A site made of greasy side chains, exposed loop backbone and acidic groups poses a mixed chemical problem: a binder has to cover nonpolar surface without stranding polar atoms away from water. The target here is dihydrofolate reductase, and the binder is a 63-residue miniprotein. All structures and binding effects below come from computation, and none from laboratory measurement.

Target sequence: MIASVFVGTSLDGFIARADDSFDFLPEGGGEPHGYDEFMASVGALVIGRRTFDVVLGFAVWPFGGKPVIVLTTRPMPSVPAGAVVERMSGEPREVVAALSARGIGHIYVDGGATVQSFLRAGCIHRIIVTRAPVLIGQGIPLFGPLASDIVLRHIGTRHFQSGLVQSEYHVVGASEPGRDIEPLWLS

Starting binder: MSDEDFNQIRIDVAKGWAEKNGGTEVEILKIDSKENELYFRFRGKKYVLSRFQSIVKVEEVKE

Structure prediction before any mutation:
Amino acid sequence: MIASVFVGTSLDGFIARADDSFDFLPEGGGEPHGYDEFMASVGALVIGRRTFDVVLGFAVWPFGGKPVIVLTTRPMPSVPAGAVVERMSGEPREVVAALSARGIGHIYVDGGATVQSFLRAGCIHRIIVTRAPVLIGQGIPLFGPLASDIVLRHIGTRHFQSGLVQSEYHVVGASEPGRDIEPLWLS
Amino acid sequence: MSDEDFNQIRIDVAKGWAEKNGGTEVEILKIDSKENELYFRFRGKKYVLSRFQSIVKVEEVKE
């Protein structure tokens, strides 16, 4: 099982404002950033309830029929037609083990709290961050407190005409993924 | 993995947008991977779907 983070942030490390808005990130279009290729390789998304509620508020469900695992103990609301959504609860390692036992080989972990908890549990193998050229000063952070440092191996960095900068890192000492991690930008 | 595999999620998203806007039928006109765009027709009007990760935008294209 490989667990990846693929996320856009402000330069100062926020994924959203305090009210969950993200008007500082691109609104779509522009340069291809590898997201389609990344999503094609993903067997399921794993997101927290706050992130799920934000996505339900979008004009359109952005994940098509890709399975979405929502980490929550609360009752699930109605979902858009065509969405494939499942509630799950438990510790990050338990969630990874359950999804691995179902034959899912790659999960996409998203949301500040969920990413932070999976990092602390040693469950994240790859981090792809696209930084927008903006400082917003406060908001919902991508990263938070750690019990000890997590060492990363830099894989590559690219920049775009828009001023976006995307970097890929692999996590040193993460749980055994069972296979080599292919860098996003091999082509 | 084929271009069709990469594009299926975008096609599903366009169909989901159409359903939220009161319809069910879309005609895929063009998929422009270089510009990260999908063009489709819905109720006689042309639209472009574009995205930045999970952020999706749909705009009418004036013909």

Each variant is built on and compared with the reference, the best design so far, initially the starting binder.

Would p.Phe52Met likely compromise the binder's hold on the target?

Prediction: Yes, it likely would. On the binder's third strand, Phe52 rests against target Gly8, Leu25, Pro26, His33 and Thr130. With methionine the binder cannot be placed reliably, suggesting that a flexible chain is a poor substitute for the broad ring.

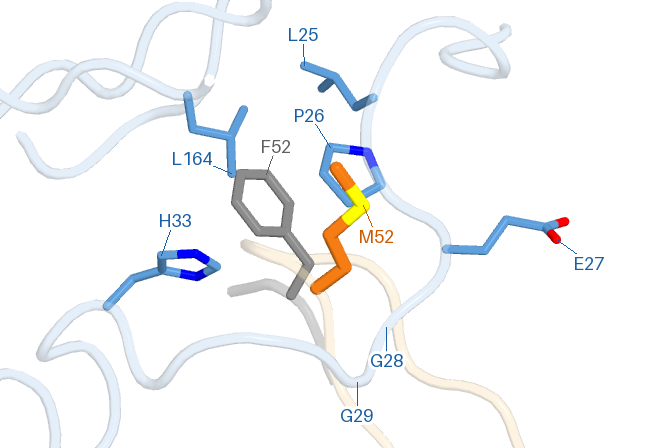
p.Phe52Met overlaid on the earlier pose near target Leu25, Pro26 and His33, with the old side chain gray, the new orange and target residues blue. Only one of the repeated predictions is pictured each time, with dashes for its possible hydrogen bonds; the text goes by what most predictions agree on, which may be fewer bonds.

After p.Asn36Leu/p.Phe52Gln, how well does the binder bind?

Prediction: Probably less well than before. Binder Asn36, on the second strand, only grazes the target around Pro32, and the variant has no dependable binding geometry. Losing the ring is the likelier cause, but the substitutions are not separated.

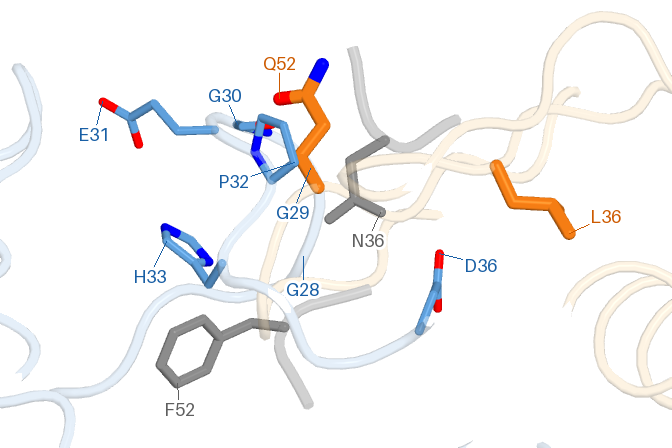
p.Asn36Leu/p.Phe52Gln overlaid on the earlier pose, near target Pro32, His33 and Asp36.

Is the p.Val13Leu variant a poorer binder than the reference?

Prediction: No, it is expected to be far better, and it becomes the reference. On the binder's first helix, leucine meets target Val60 and Pro62, as valine does, and its extra carbon may fill this nonpolar patch more snugly. Binder Trp17 also gains target Ala59, while contacts elsewhere with target Tyr35, Met39 and Ala40 lapse.

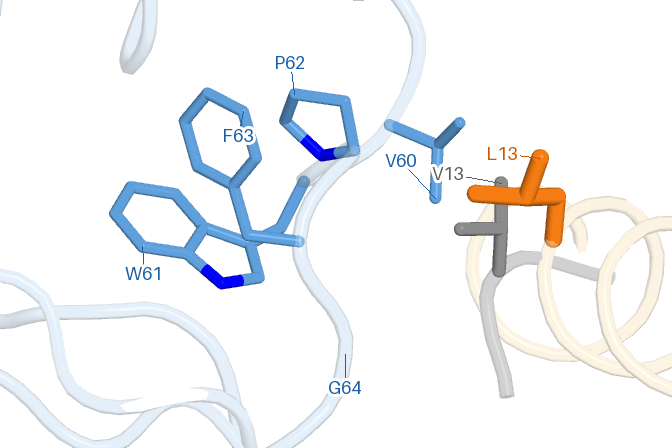
p.Val13Leu beside target Val60, Trp61 and Pro62.

Is the binder worse than the reference after p.Arg51Lys/p.Phe52Ala?

Prediction: Yes, its modelled binding is far worse. In the reference, binder Arg51 forms a salt bridge from the third strand to target Asp36; the variant's contacts are uncertain. Lysine keeps the charge whereas alanine removes the ring, which points to position 52 without isolating it.

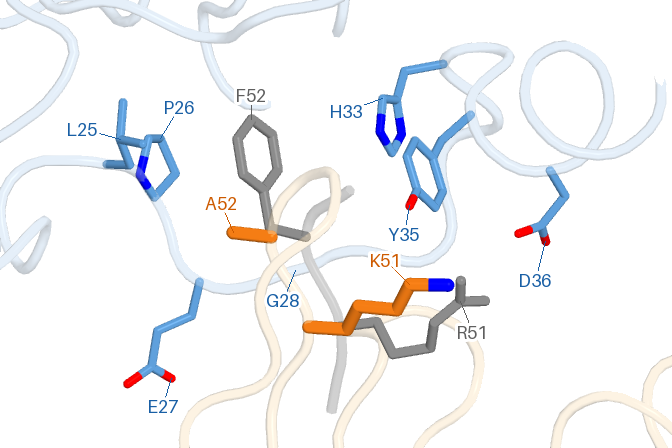
p.Arg51Lys/p.Phe52Ala with target Leu25, His33 and Asp36.

In the model, does p.Ser33Arg tighten or loosen the complex?

Prediction: It tightens the modelled complex and is carried forward. Either residue in this binder loop merely brushes target Pro32, so direct contacts do not explain the gain. Elsewhere, binder Met1 shifts onto target Asp36 and Glu37, hydrogen bonding to the latter through its backbone, while binder Phe6 leaves both.

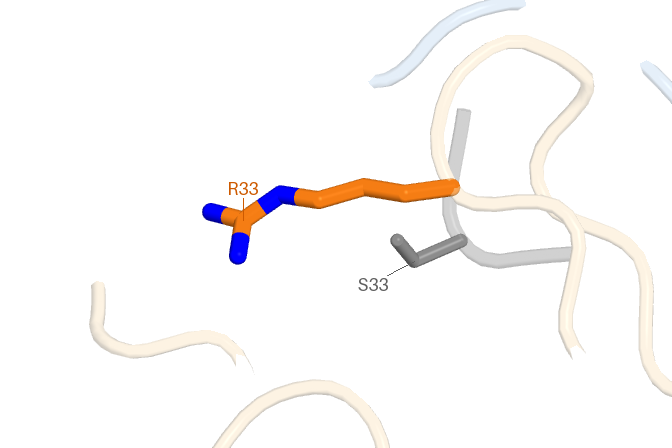
p.Ser33Arg, with no target residue near enough to draw.

Would p.Asn36Met likely weaken the binder's grip?

Prediction: Yes, it probably would. Binder Asn36 now lies against target Pro32, and methionine does too. However, the hydrogen bond from binder Met1 disappears, as do contacts of binder Phe6 with target Pro32 and binder Glu37 with target Gly29. The longer, nonpolar chain may unsettle its surroundings.

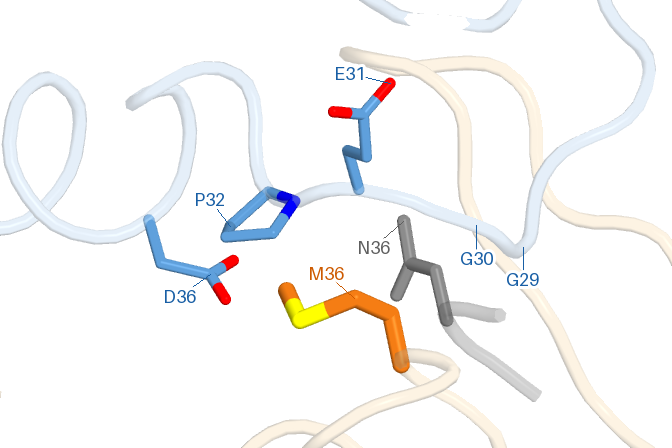
p.Asn36Met beside target Gly29, Gly30 and Pro32.

After p.Phe52Thr, how well does the binder bind?

Prediction: Probably far less well. The reference ring touches target Gly8, Leu25, Pro26, His33 and Leu164, and no convincing complex emerges with threonine. This small, branched side chain presumably cannot span the same surface.

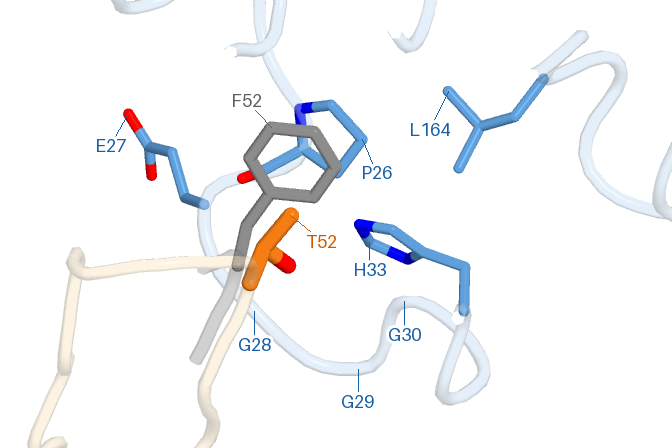
p.Phe52Thr overlaid on the earlier pose, near target Pro26, His33 and Leu164.

Is the p.Ser54Glu variant a poorer binder than the reference?

Prediction: Yes, it is computed to be far poorer. Binder Ser54 sits in a loop against target Pro62 and Phe63. Glutamate leaves the binder's position unresolved; a larger, charged group is plausibly costly beside these nonpolar rings.

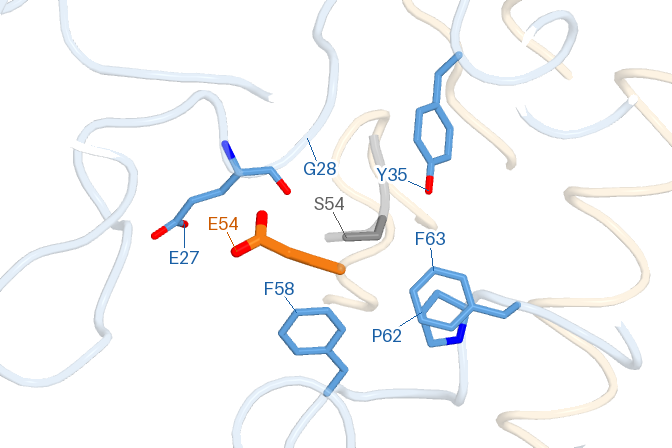
p.Ser54Glu overlaid on the earlier pose, near target Phe58, Pro62 and Phe63.

Does the binder fare worse than the reference after p.Gln53Gly?

Prediction: Yes, it is expected to bind far worse. From its loop, binder Gln53 nestles against target Phe6, Val7 and Tyr35 and hydrogen bonds to target His33 and the Gly8 backbone. Glycine retains only a glancing contact with target Tyr35 and may also make the loop floppier.

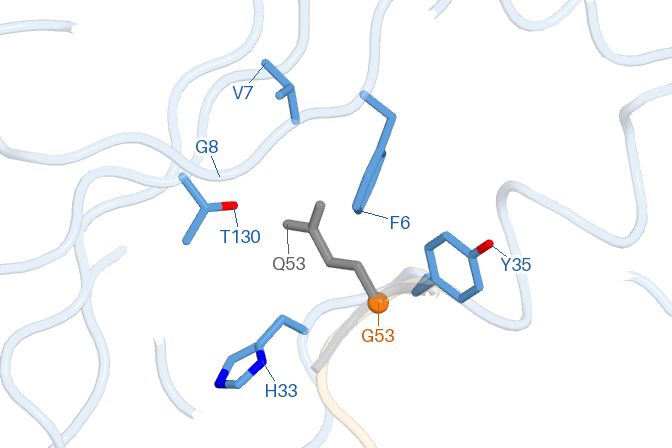
p.Gln53Gly among target Phe6, Gly8, His33 and Tyr35.

Does p.Gln53Ile tighten or loosen the modelled complex?

Prediction: It loosens it. Isoleucine preserves the packing with target Phe6, Val7 and Tyr35 but cannot make the amide's hydrogen bonds. New contacts of binder Trp17 with target Val60 and binder Ile55 with target Leu25 do not compensate, suggesting that those bonds matter.

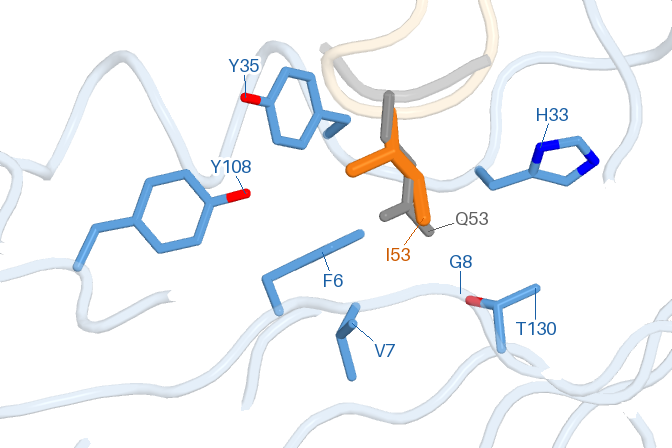
p.Gln53Ile among target Phe6, Val7, Gly8 and Tyr35.

Would p.Gln53Met likely compromise the hold on the target?

Prediction: Yes, and probably severely. Methionine has roughly glutamine's reach but no amide to offer target Gly8 and His33, and it yields no trustworthy arrangement. Length alone appears insufficient.

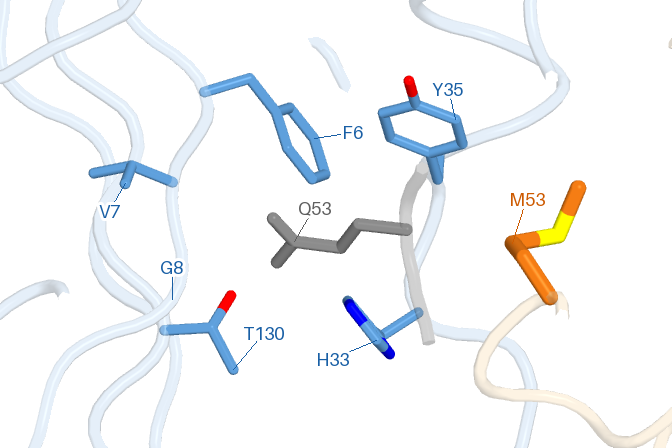
p.Gln53Met overlaid on the earlier pose, near target Gly8, His33 and Tyr35.

How well does the binder bind after p.Val58Glu?

Prediction: Probably much less well. Binder Val58, on the fourth strand, hardly reaches target Ala59, and the variant cannot be positioned with confidence. So slight a contact does not explain the loss, though glutamate may support the strand less well than valine.

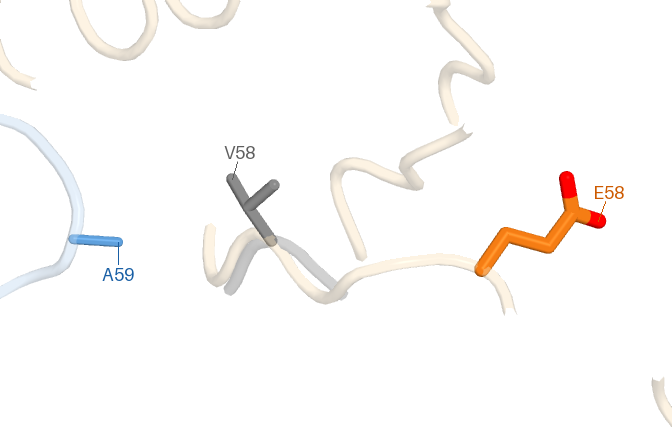
p.Val58Glu overlaid on the earlier pose, near target Ala59.

Is the p.Val56Arg variant a poorer binder than the reference?

Prediction: Yes, far poorer in the model. Binder Val56, also on the fourth strand, leans on target Val60. With arginine no clear binding mode appears, plausibly because a long, charged chain is ill suited to a close hydrophobic contact.

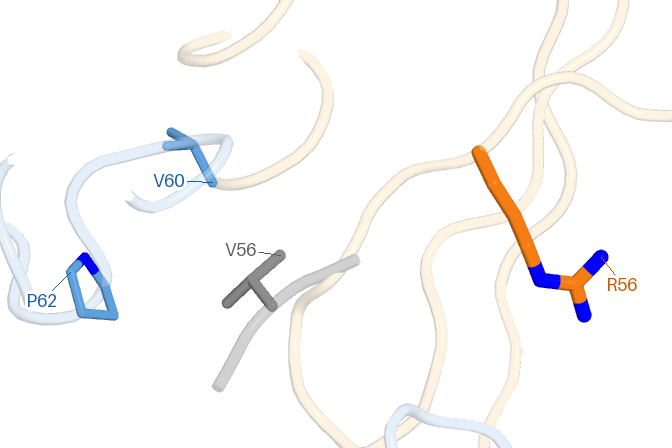
p.Val56Arg overlaid on the earlier pose, near target Val60 and Pro62.

Is the binder worse than the reference after p.Gly16Ser/p.Lys57Glu?

Prediction: Yes, its computed binding is far worse. Gly16 on the binder's helix skims target Val60, while Lys57 on its fourth strand forms a salt bridge with target Glu27. The variant's placement is uncertain. Charge repulsion, crowding by serine, or both could be responsible.

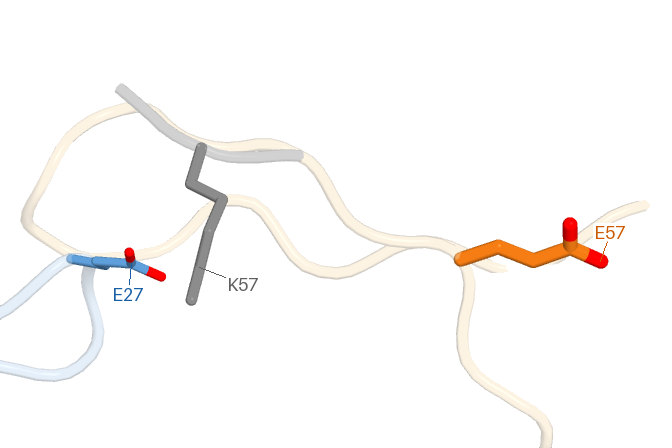
p.Lys57Glu overlaid on the earlier pose, near target Glu27.

In the model, does p.Arg10Met/p.Ser54Glu tighten or loosen the complex?

Prediction: It loosens the modelled complex. Replacing Arg10 on the binder's helix removes a salt bridge to target Asp36, and methionine finds no lasting partner. Binder Glu54 touches target Phe58, Pro62 and Phe63 but approaches the negative charge of target Asp110. Either change may hurt, although the loss is milder than with p.Ser54Glu alone, perhaps helped by a new salt bridge between binder Arg33 and target Glu37.

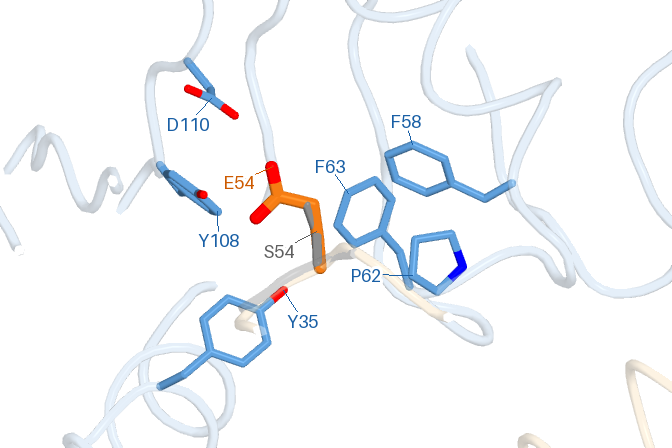
p.Ser54Glu with target Phe58, Pro62, Phe63 and Asp110.

Would p.Ile9Tyr/p.Phe52Asn likely compromise the binder's hold?

Prediction: Yes, probably by a wide margin. In the reference, Ile9 on the binder's helix contacts target Asp36; the variant gives no reliable complex. Losing binder Phe52 fits the earlier pattern, but the bulky tyrosine may contribute.

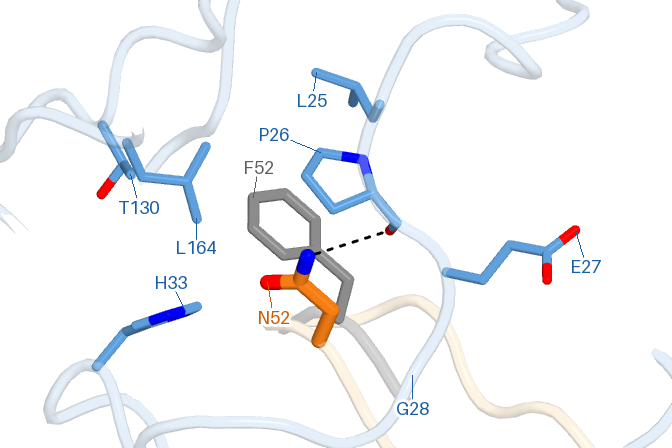
p.Phe52Asn with target Leu25, Pro26, His33 and Leu164.

After p.Ser50Thr, how well does the binder bind?

Prediction: Probably about as well as before, so the reference stays. On the binder's third strand, threonine keeps serine's contact with target Gly28 and adds a hydrogen bond to the backbone of target Glu27, while binder Glu37 loses target Gly29. An extra hydrogen bond need not bring a net gain.

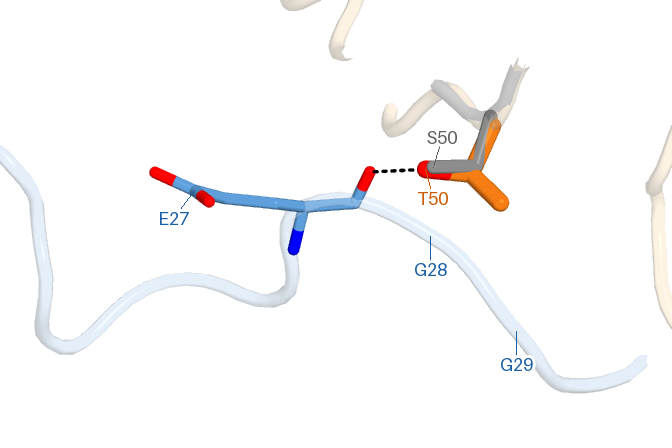
p.Ser50Thr beside target Glu27, Gly28 and Gly29.

Is the p.Trp17Tyr/p.Arg51Met variant a poorer binder than the reference?

Prediction: No, it is expected to bind better, and both substitutions are kept. Tyr17 on the binder's helix retains tryptophan's contact with target Ala59. Binder Met51 gives up arginine's contact with target Tyr35 and salt bridge to target Asp36, only grazing target Gly29 and Gly30. Meanwhile binder Leu13, Val56 and Val58 pick up packing with target Val60, Pro62 and Ala59, respectively. Closer nonpolar seating may outweigh the lost polar contacts, but neither substitution can be credited alone.

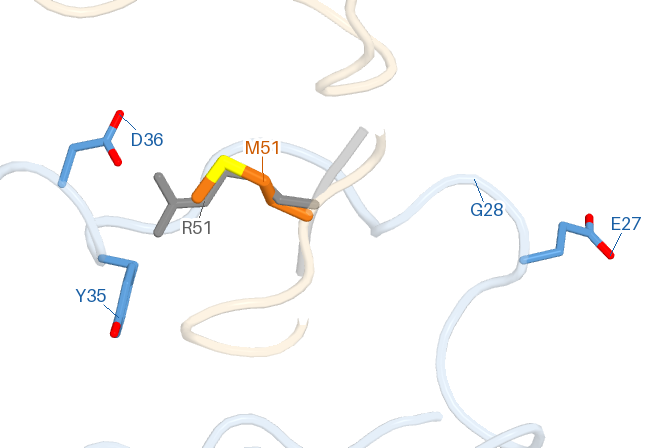
p.Arg51Met with target Glu27, Gly28, Tyr35 and Asp36.

The best design overall carries p.Val13Leu/p.Trp17Tyr/p.Ser33Arg/p.Arg51Met. It is predicted to bind far better than the start, with a confidently modelled interface.

Final binder: MSDEDFNQIRIDLAKGYAEKNGGTEVEILKIDRKENELYFRFRGKKYVLSMFQSIVKVEEVKE

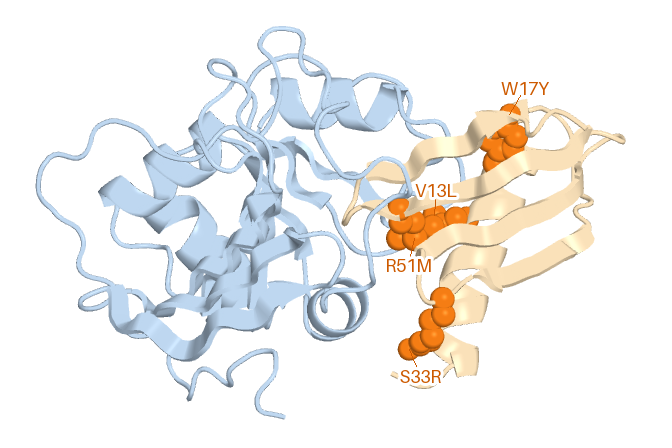
The final complex, with the target pale blue, the binder pale orange and side chains that differ from the start as orange spheres.

The predictions favor an interface centred on binder Phe52 and Gln53: an aromatic ring against target Leu25, Pro26 and His33, and an amide that hydrogen bonds to target His33 and the Gly8 backbone. They also favor hydrophobic cover for target Ala59, Val60 and Pro62, supplied by binder Leu13, Val56, Val58 and an aromatic residue at position 17.

Around this core, the preferred binder has a small serine at 54, serine or threonine at 50, asparagine at 36 and arginine at 33. It retains Arg10 and Lys57, though neither is tested alone, while Arg51 can give way to methionine alongside Tyr17. The predictions argue against replacing binder Phe52 or Gln53, even with methionine, and against bringing charge toward the nonpolar patch through glutamate at binder position 54 or 58 or arginine at 56.